Q: The target is the stress responsive alpha/beta barrel protein from Amycolatopsis.

Target sequence: MFHHVVTFTFRPGVTRAGAFVLAEELRELAETLPGLRSYACGPDLGRREGNADFAVAAIFDTENALLNYLNHPEHKDIIARHVPAMVAERHGVQFADGGRAIESTEERT

Starting minibinder: MITEREAIRVIARVFRALLRRGVDSSEADKALESFFRLARRDEEKAVDELRRVTGLSKETASEVIEKLRKI

Folding the sequences together gives this model.
């Protein structure tokens, strides 16, 4: 499996409302993507000092699915609309792993 | 009754509508910030403004504002 993890530290004055809009745009795009195993994003819970402000955590079945996401025109548009205005620091990593995402909420269904 | 995510979808729709009108993303984000503050300060005005921009019913707009006040 191919993991994509990104954190953002926001500029001063960015609100949680702006973070939720960014998260929803990313999730809406993710719903259209083939080869996506899981996608989660959102603002930090605010419980620990020193944390980043927002994260994306995604798992793709193949490296090509991950690269198609990273190069997707709508992904680039979403980033261009939000990141320059909202984000002071970005740190990203993509890595291969044989493990599964933890799926605790799916156990009820 | 609407979910928090459904309320955020309404706001994301407003954001995108501003961009289609030529408002840059920084100004659109500031407009949303001001709207969220309005929702906390004066719920009735926020409902009226949301209805004006989206055309939602009073009931739906009120549910959206109630969810937004929690975030």
């Amino acid at each position: 499996m191919f993991h994509h993890v990104v954190t953002f530290t926001f500029r001063p004055g960015v609100t949680r409302a702006g973070a939720f809009v960014l998260a929803e745009e990313l999730r809406e795009l993710a719903e259209t993507l083939p080869g996506l195993r899981s996608y989660a994003c959102g603002p930090d819970l605010g419980r620990r000092e020193g944390n980043a402000d927002f994260a994306v955590a995604a798992i793709f079945d193949t490296e090509n699915a991950l690269l198609n996401y990273l190069n997707h025109p709508e992904h680039k548009d979403i980033i261009a609309r939000h990141v320059p205005a909202m984000v002071a620091e970005r740190h990203g990593v993509q890595f291969a792993d044989g493990g599964r995402a933890i799926e605790s909420t799916e156990e009820r269904t | 009754m609407i979910t928090e995510r459904e309320a955020i979808r309404v706001i994301a729709r407003v954001f995108r509508a501003l961009l289609r009108r030529g408002v840059d993303s920084s100004e659109a984000d500031k407009a949303l910030e001001s709207f969220f503050r309005l929702a906390r300060r004066d719920e009735e005005k926020a409902v009226d403004e949301l209805r004006r921009v989206t055309g939602l019913s009073k009931e739906t707009a009120s549910e959206v504002i109630e969810k937004l006040r929690k975030i």

A: All structures and outcomes here are computed predictions, plausible but not measured.

Q: The starting binder has no reliable placement, so its Asp29 and Ile71 have no defined partners. Asp29→His + Ile71→Leu would impair recognition of the target. True?

A: Not true; predicted recognition improves greatly, and this variant becomes the template for further mutations. His29, on helix 2, hydrogen-bonds to target His82 and the Arg81 backbone, and rests against His82, Ala85 and Met86. The binder's terminal Leu71 meets target Phe20. A ring that both packs and hydrogen-bonds may suit this partly nonpolar patch better than a carboxylate, though neither mutation can be credited alone.

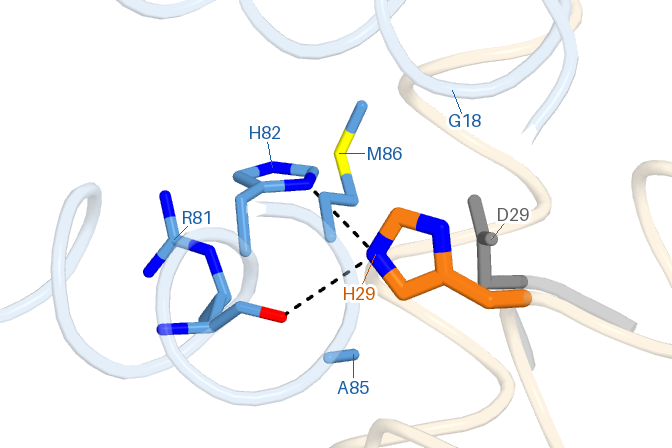
Asp29→His, with the old side chain gray, the new one orange, and target Gly18, Arg81, His82, Ala85 and Met86 blue. Throughout, dashed lines are the polar contacts of just the one model drawn; some don't hold up in repeat predictions, and the text doesn't count them.

Q: Binder Arg40, on helix 2, has no lasting contact with the target. Does Arg40→Lys make a better or a worse binder?

A: Neither; it is predicted to stay comparable, and the template is kept. Lysine finds no steady partner either, so exchanging positive side chains here probably matters little.

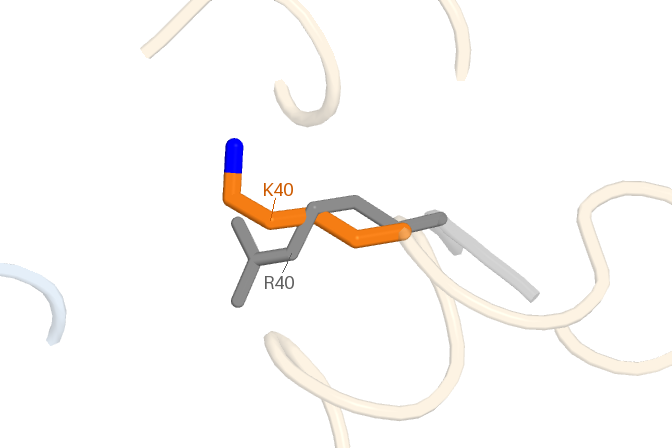
Arg40→Lys, with no target residue near enough to draw.

Q: Binder Leu19, on helix 1, lies against target Arg81. Would Leu19→Glu bind better or worse than the template?

A: Far worse, by prediction. Glu19 still touches Arg81 and adds a salt bridge to it, but binder Arg16 loses its bridge to target Glu25, and binder Leu32 leaves target Ala17 and Val21. The new charge pair may not repay the loss of leucine's nonpolar cover.

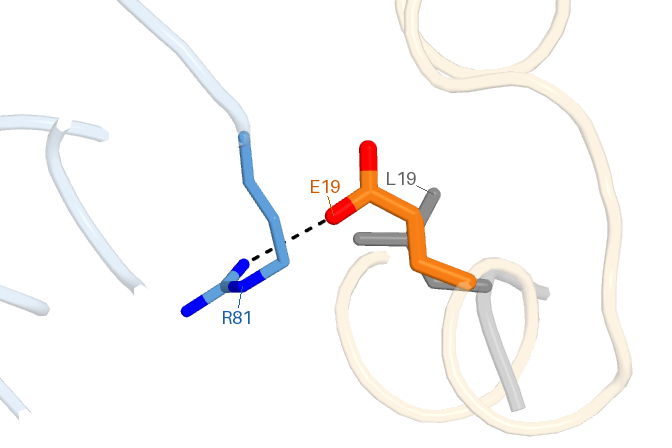
Leu19→Glu beside target Arg81.

Q: Binder Phe15, also on helix 1, sits against target Arg81 and His82. Is Phe15→Glu favourable or unfavourable for binding?

A: Strongly unfavourable in the model. Glu15 forms a salt bridge with Arg81 and a hydrogen bond with His82, but lies near the target's negative Glu25. Binder Arg16 and Leu32 lose the same contacts as before. Repulsion and the missing ring likely outweigh the new bonds.

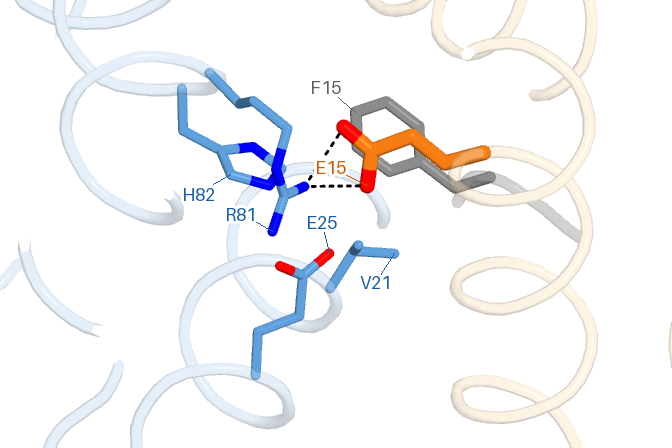
Phe15→Glu among target Val21, Glu25, Arg81 and His82.

Q: Binder Phe15 and His29 both engage target Arg81 and His82. Phe15→His + His29→Asn would impair recognition. True?

A: True, predicted recognition is badly impaired. His15 contacts target Val21 instead, while Asn29 only grazes target Thr15, Gly18 and Met86. The hold around His82 appears to loosen, though the two effects cannot be separated.

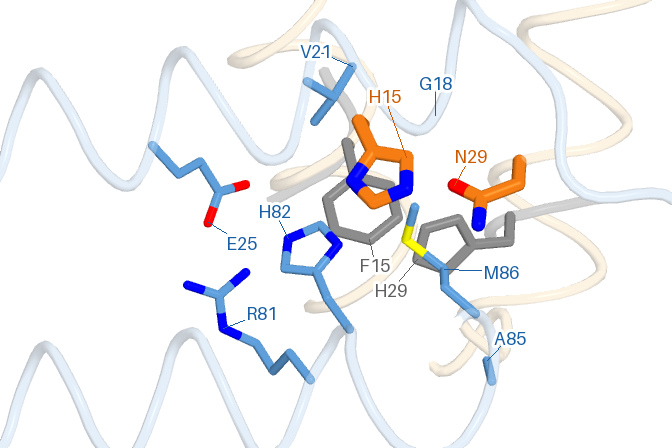
Phe15→His + His29→Asn near target Val21, Arg81, His82 and Met86.

Q: Binder Ile8, on helix 1, touches target Phe20 and Glu24, while binder His29 bonds to target Arg81 and His82. Does Ile8→Leu + His29→Glu give a better or a worse binder?

A: A worse one, as modelled. Leu8 keeps the same partners, but Glu29 lies against target Thr15 and Gly18, abandoning the His82 patch. That loss is the likelier cause.

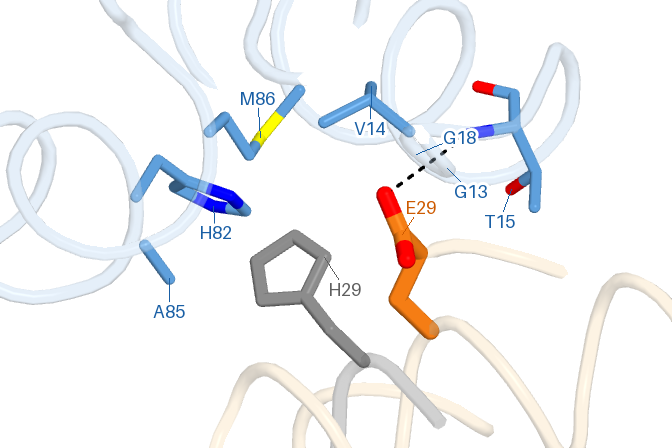
His29→Glu with target Thr15, Gly18, His82, Ala85 and Met86.

Q: Would Ile8→Leu alone, at that contact with target Phe20 and Glu24, bind better or worse than the template?

A: Better, by prediction, and it becomes the new template. Leu8 retains both neighbours, binder Ala12 now reaches target Glu25, and binder Ser25 hydrogen-bonds to the target's Arg81 backbone. Leucine branches farther from the backbone and may let the helix settle more comfortably. This also points to His29→Glu as the harmful mutation in the previous variant.

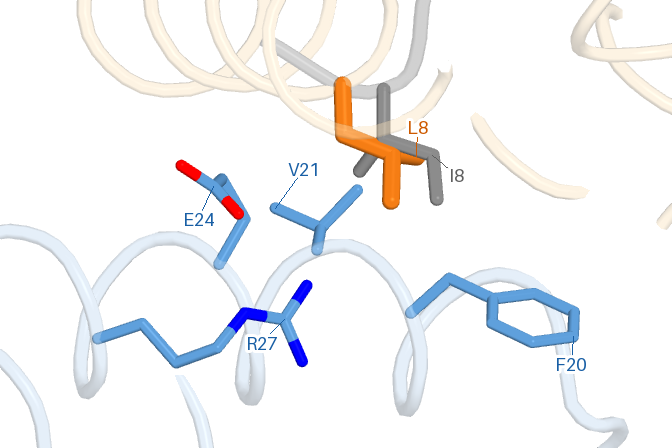
Ile8→Leu beside target Phe20, Val21, Glu24 and Arg27.

Q: Binder His29 rests on target His82, Ala85 and Met86, whereas Glu66, on binder helix 4, has no steady target partner. Is His29→Asn + Glu66→Ala favourable or unfavourable?

A: It is predicted to be very unfavourable. Asn29 merely brushes target Gly18, Ala85 and Met86, and binder Glu33 loses its hydrogen bonds to target Thr15. Ala66 stays out of the interface, so the missing histidine is the main suspect, although it is not changed alone.

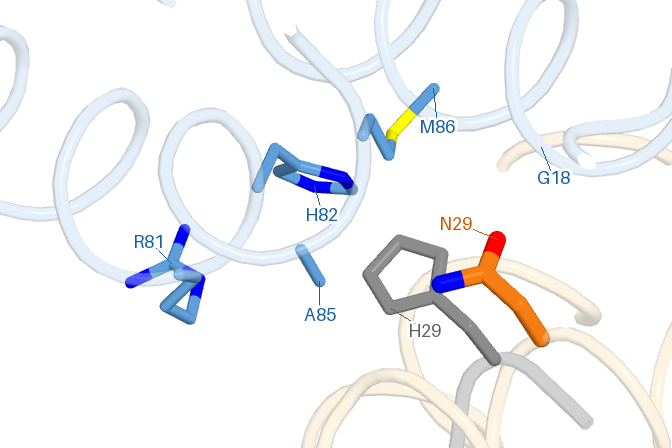
His29→Asn near target Gly18, His82, Ala85 and Met86.

Q: Binder Phe15 covers target Arg81 and His82, and Ser25, on binder helix 2, bonds to that arginine's backbone. Phe15→His + Ser25→Val would impair recognition. True?

A: True, and severely in the prediction. His15 again turns to target Val21, while Val25, lacking a hydroxyl, only skims target Arg81 and Ala85. Either mutation could weaken the grip around Arg81.

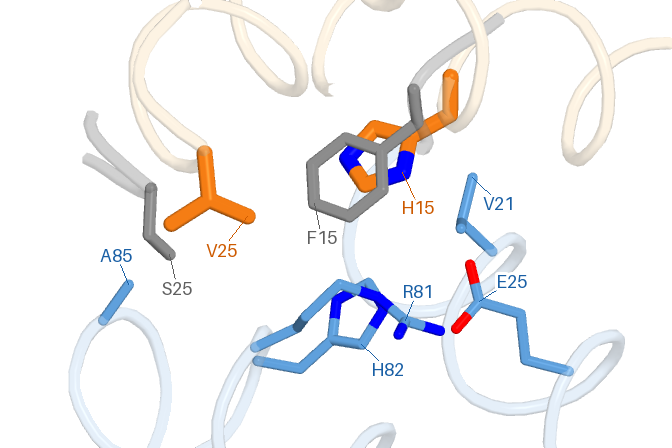
Phe15→His + Ser25→Val with target Val21, Arg81, His82 and Ala85.

Q: Binder Leu8 fits against target Phe20 and Glu24. Would Leu8→Trp bind better or worse than the template?

A: Far worse, as computed. Trp8 keeps those partners and adds target Ala17 and Val21, but binder Leu32 loses those very residues, and binder Glu33 loses its bond to the target's Thr15 backbone. The bulky indole seems to crowd out helix 2.

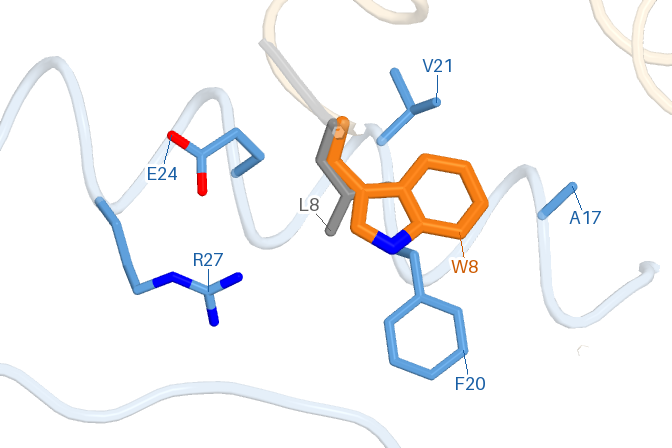
Leu8→Trp among target Ala17, Phe20, Val21 and Glu24.

Q: Binder Leu19 and Ser25 both contact target Arg81. Does Leu19→Glu + Ser25→Val make the binder better or worse?

A: Much worse in the model. Glu19 pairs with Arg81 but approaches the like charge of target Glu25, and Val25 hardly reaches Arg81. Binder Arg9 also loses its salt bridge to target Glu28. Repulsion and the lost serine hydrogen bond may both contribute.

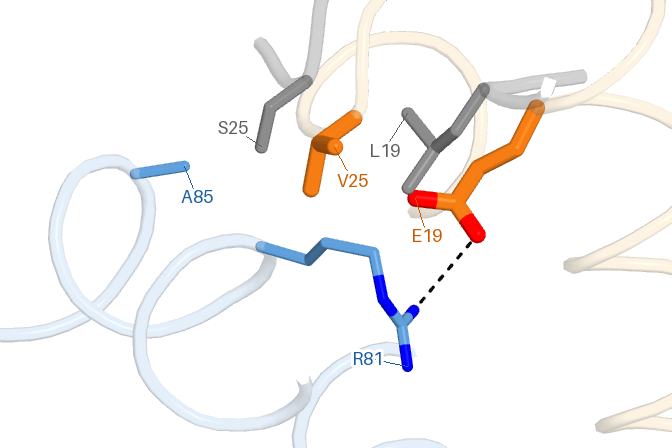
Leu19→Glu + Ser25→Val beside target Arg81 and Ala85.

Q: In the template carrying Leu8, binder Leu19 still leans on target Arg81. Is Leu19→Glu alone favourable or unfavourable here?

A: Highly unfavourable again, by prediction. Glu19 touches Arg81 and forms a salt bridge with it, and binder Arg16 gains one with target Glu28. These contacts do not explain the drop; the cost of drawing a carboxylate out of water might.

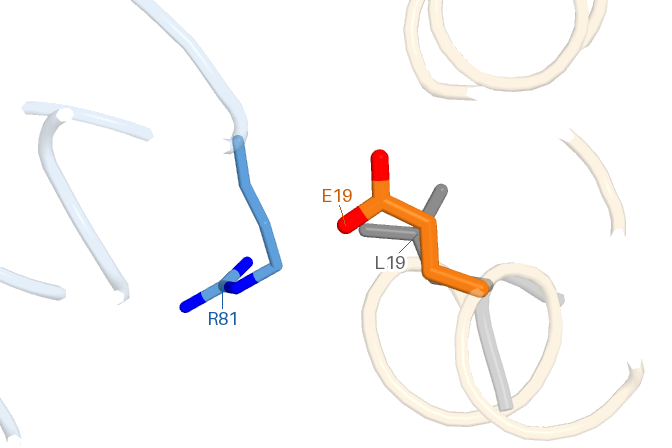
Leu19→Glu next to target Arg81.

Q: Binder Arg51, on helix 3, has no persistent target contact, unlike Leu19 against target Arg81. Leu19→Glu + Arg51→Met would impair recognition. True?

A: True, predicted recognition is impaired. Glu19 bridges to Arg81 but sits near target Glu25, and Met51 finds no lasting partner. The binder shifts, its Glu4 pairing with target Arg16 while its Arg5 loses the bridge to target Glu31. Glu19 is the probable cause, given its effect alone.

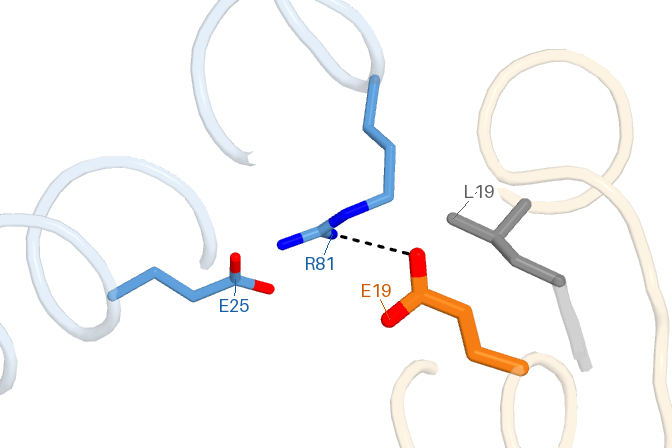
Leu19→Glu with target Glu25 and Arg81.

Q: Binder Phe15 and Leu19 both lie against target Arg81. Would Phe15→His + Leu19→Glu bind better or worse than the template?

A: It is expected to bind far worse. His15 moves to target Val21, and Glu19 pairs with Arg81 close to target Glu25. Polar replacements apparently cannot substitute for the hydrophobic surface around that arginine.

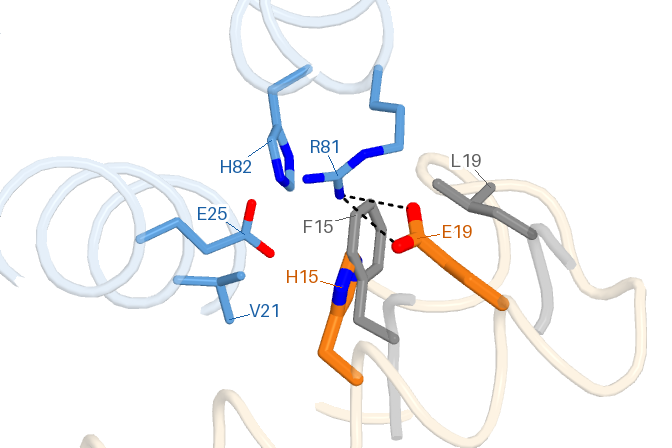
Phe15→His + Leu19→Glu among target Val21, Glu25, Arg81 and His82.

Q: On binder helix 1, Leu8 meets target Phe20 and Glu24, and Ala12 meets target Glu25. Is Leu8→Trp + Ala12→Phe favourable or unfavourable?

A: Very unfavourable in the prediction, which no longer places the binder reliably, so no new contacts can be assigned. Two large rings may keep the helix from seating, but Trp8 is already harmful alone, leaving the role of Phe12 uncertain.

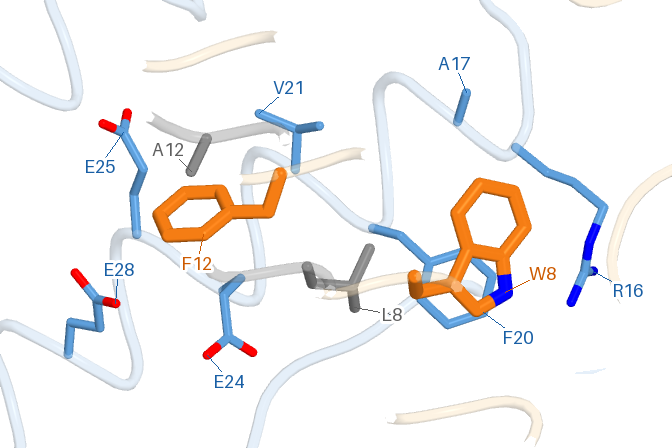
Leu8→Trp + Ala12→Phe with target Phe20, Val21, Glu24, Glu25 and Glu28.

Q: Binder Arg16 forms a salt bridge with target Glu25 and, like binder Leu19, touches target Arg81, despite the two arginines' like charge. Does Arg16→Pro + Leu19→Phe help or hurt binding?

A: It is predicted to hurt greatly. Pro16 still touches Arg81 but cannot form the bridge, Phe19 scarcely reaches Arg81, and binder Phe15 loses contact with it. Proline may distort helix 1 and phenylalanine may fit poorly; their shares are unknown.

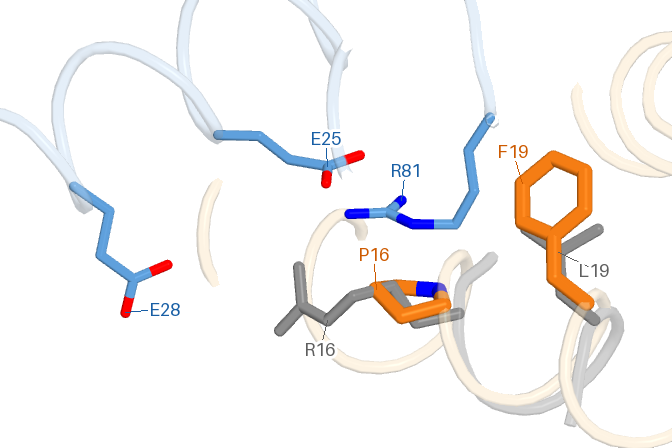
Arg16→Pro + Leu19→Phe near target Glu25, Glu28 and Arg81.

Q: Which design comes out best overall?

A: The one carrying Ile8→Leu + Asp29→His + Ile71→Leu. It has a confidently modelled interface and is predicted to bind far better than the start.

Final sequence: MITEREALRVIARVFRALLRRGVDSSEAHKALESFFRLARRDEEKAVDELRRVTGLSKETASEVIEKLRKL

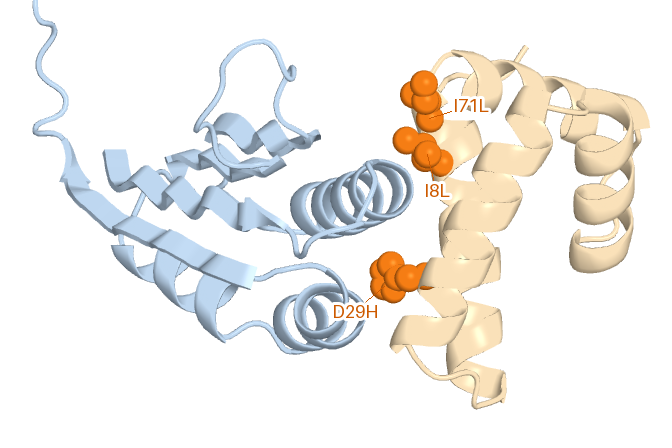
The final complex, with the target pale blue, the binder pale orange, and binder Leu8, His29 and Leu71 as orange spheres.

Q: What does this target want from a binder?

A: The predictions favour histidine at binder position 29, hydrogen-bonding to target His82 and nestling against Ala85 and Met86. Around target Arg81, they favour the binder's hydrophobic Phe15 and Leu19, with Ser25 bonding to the arginine's backbone. Near target Phe20, leucine fares best of the residues tried at binder position 8; Leu71 joins it there, though its own contribution is untested.

In the modelled interface, binder Arg5, Arg9 and Arg16 complement the target's acidic stripe of Glu24, Glu25, Glu28 and Glu31. On helix 2, binder Leu32 and Phe36 cover the area around target Ala17, while binder Glu33 bonds to target Thr15.

The predictions disfavour glutamate at binder position 15 or 19, even when it forms a salt bridge, as well as tryptophan at 8 and replacement of His29. Histidine at 15, valine at 25, proline at 16 and phenylalanine at 12 or 19 also warrant caution, though they appear only in paired mutations. Close fit and nonpolar cover seem to matter more here than an added charge pair.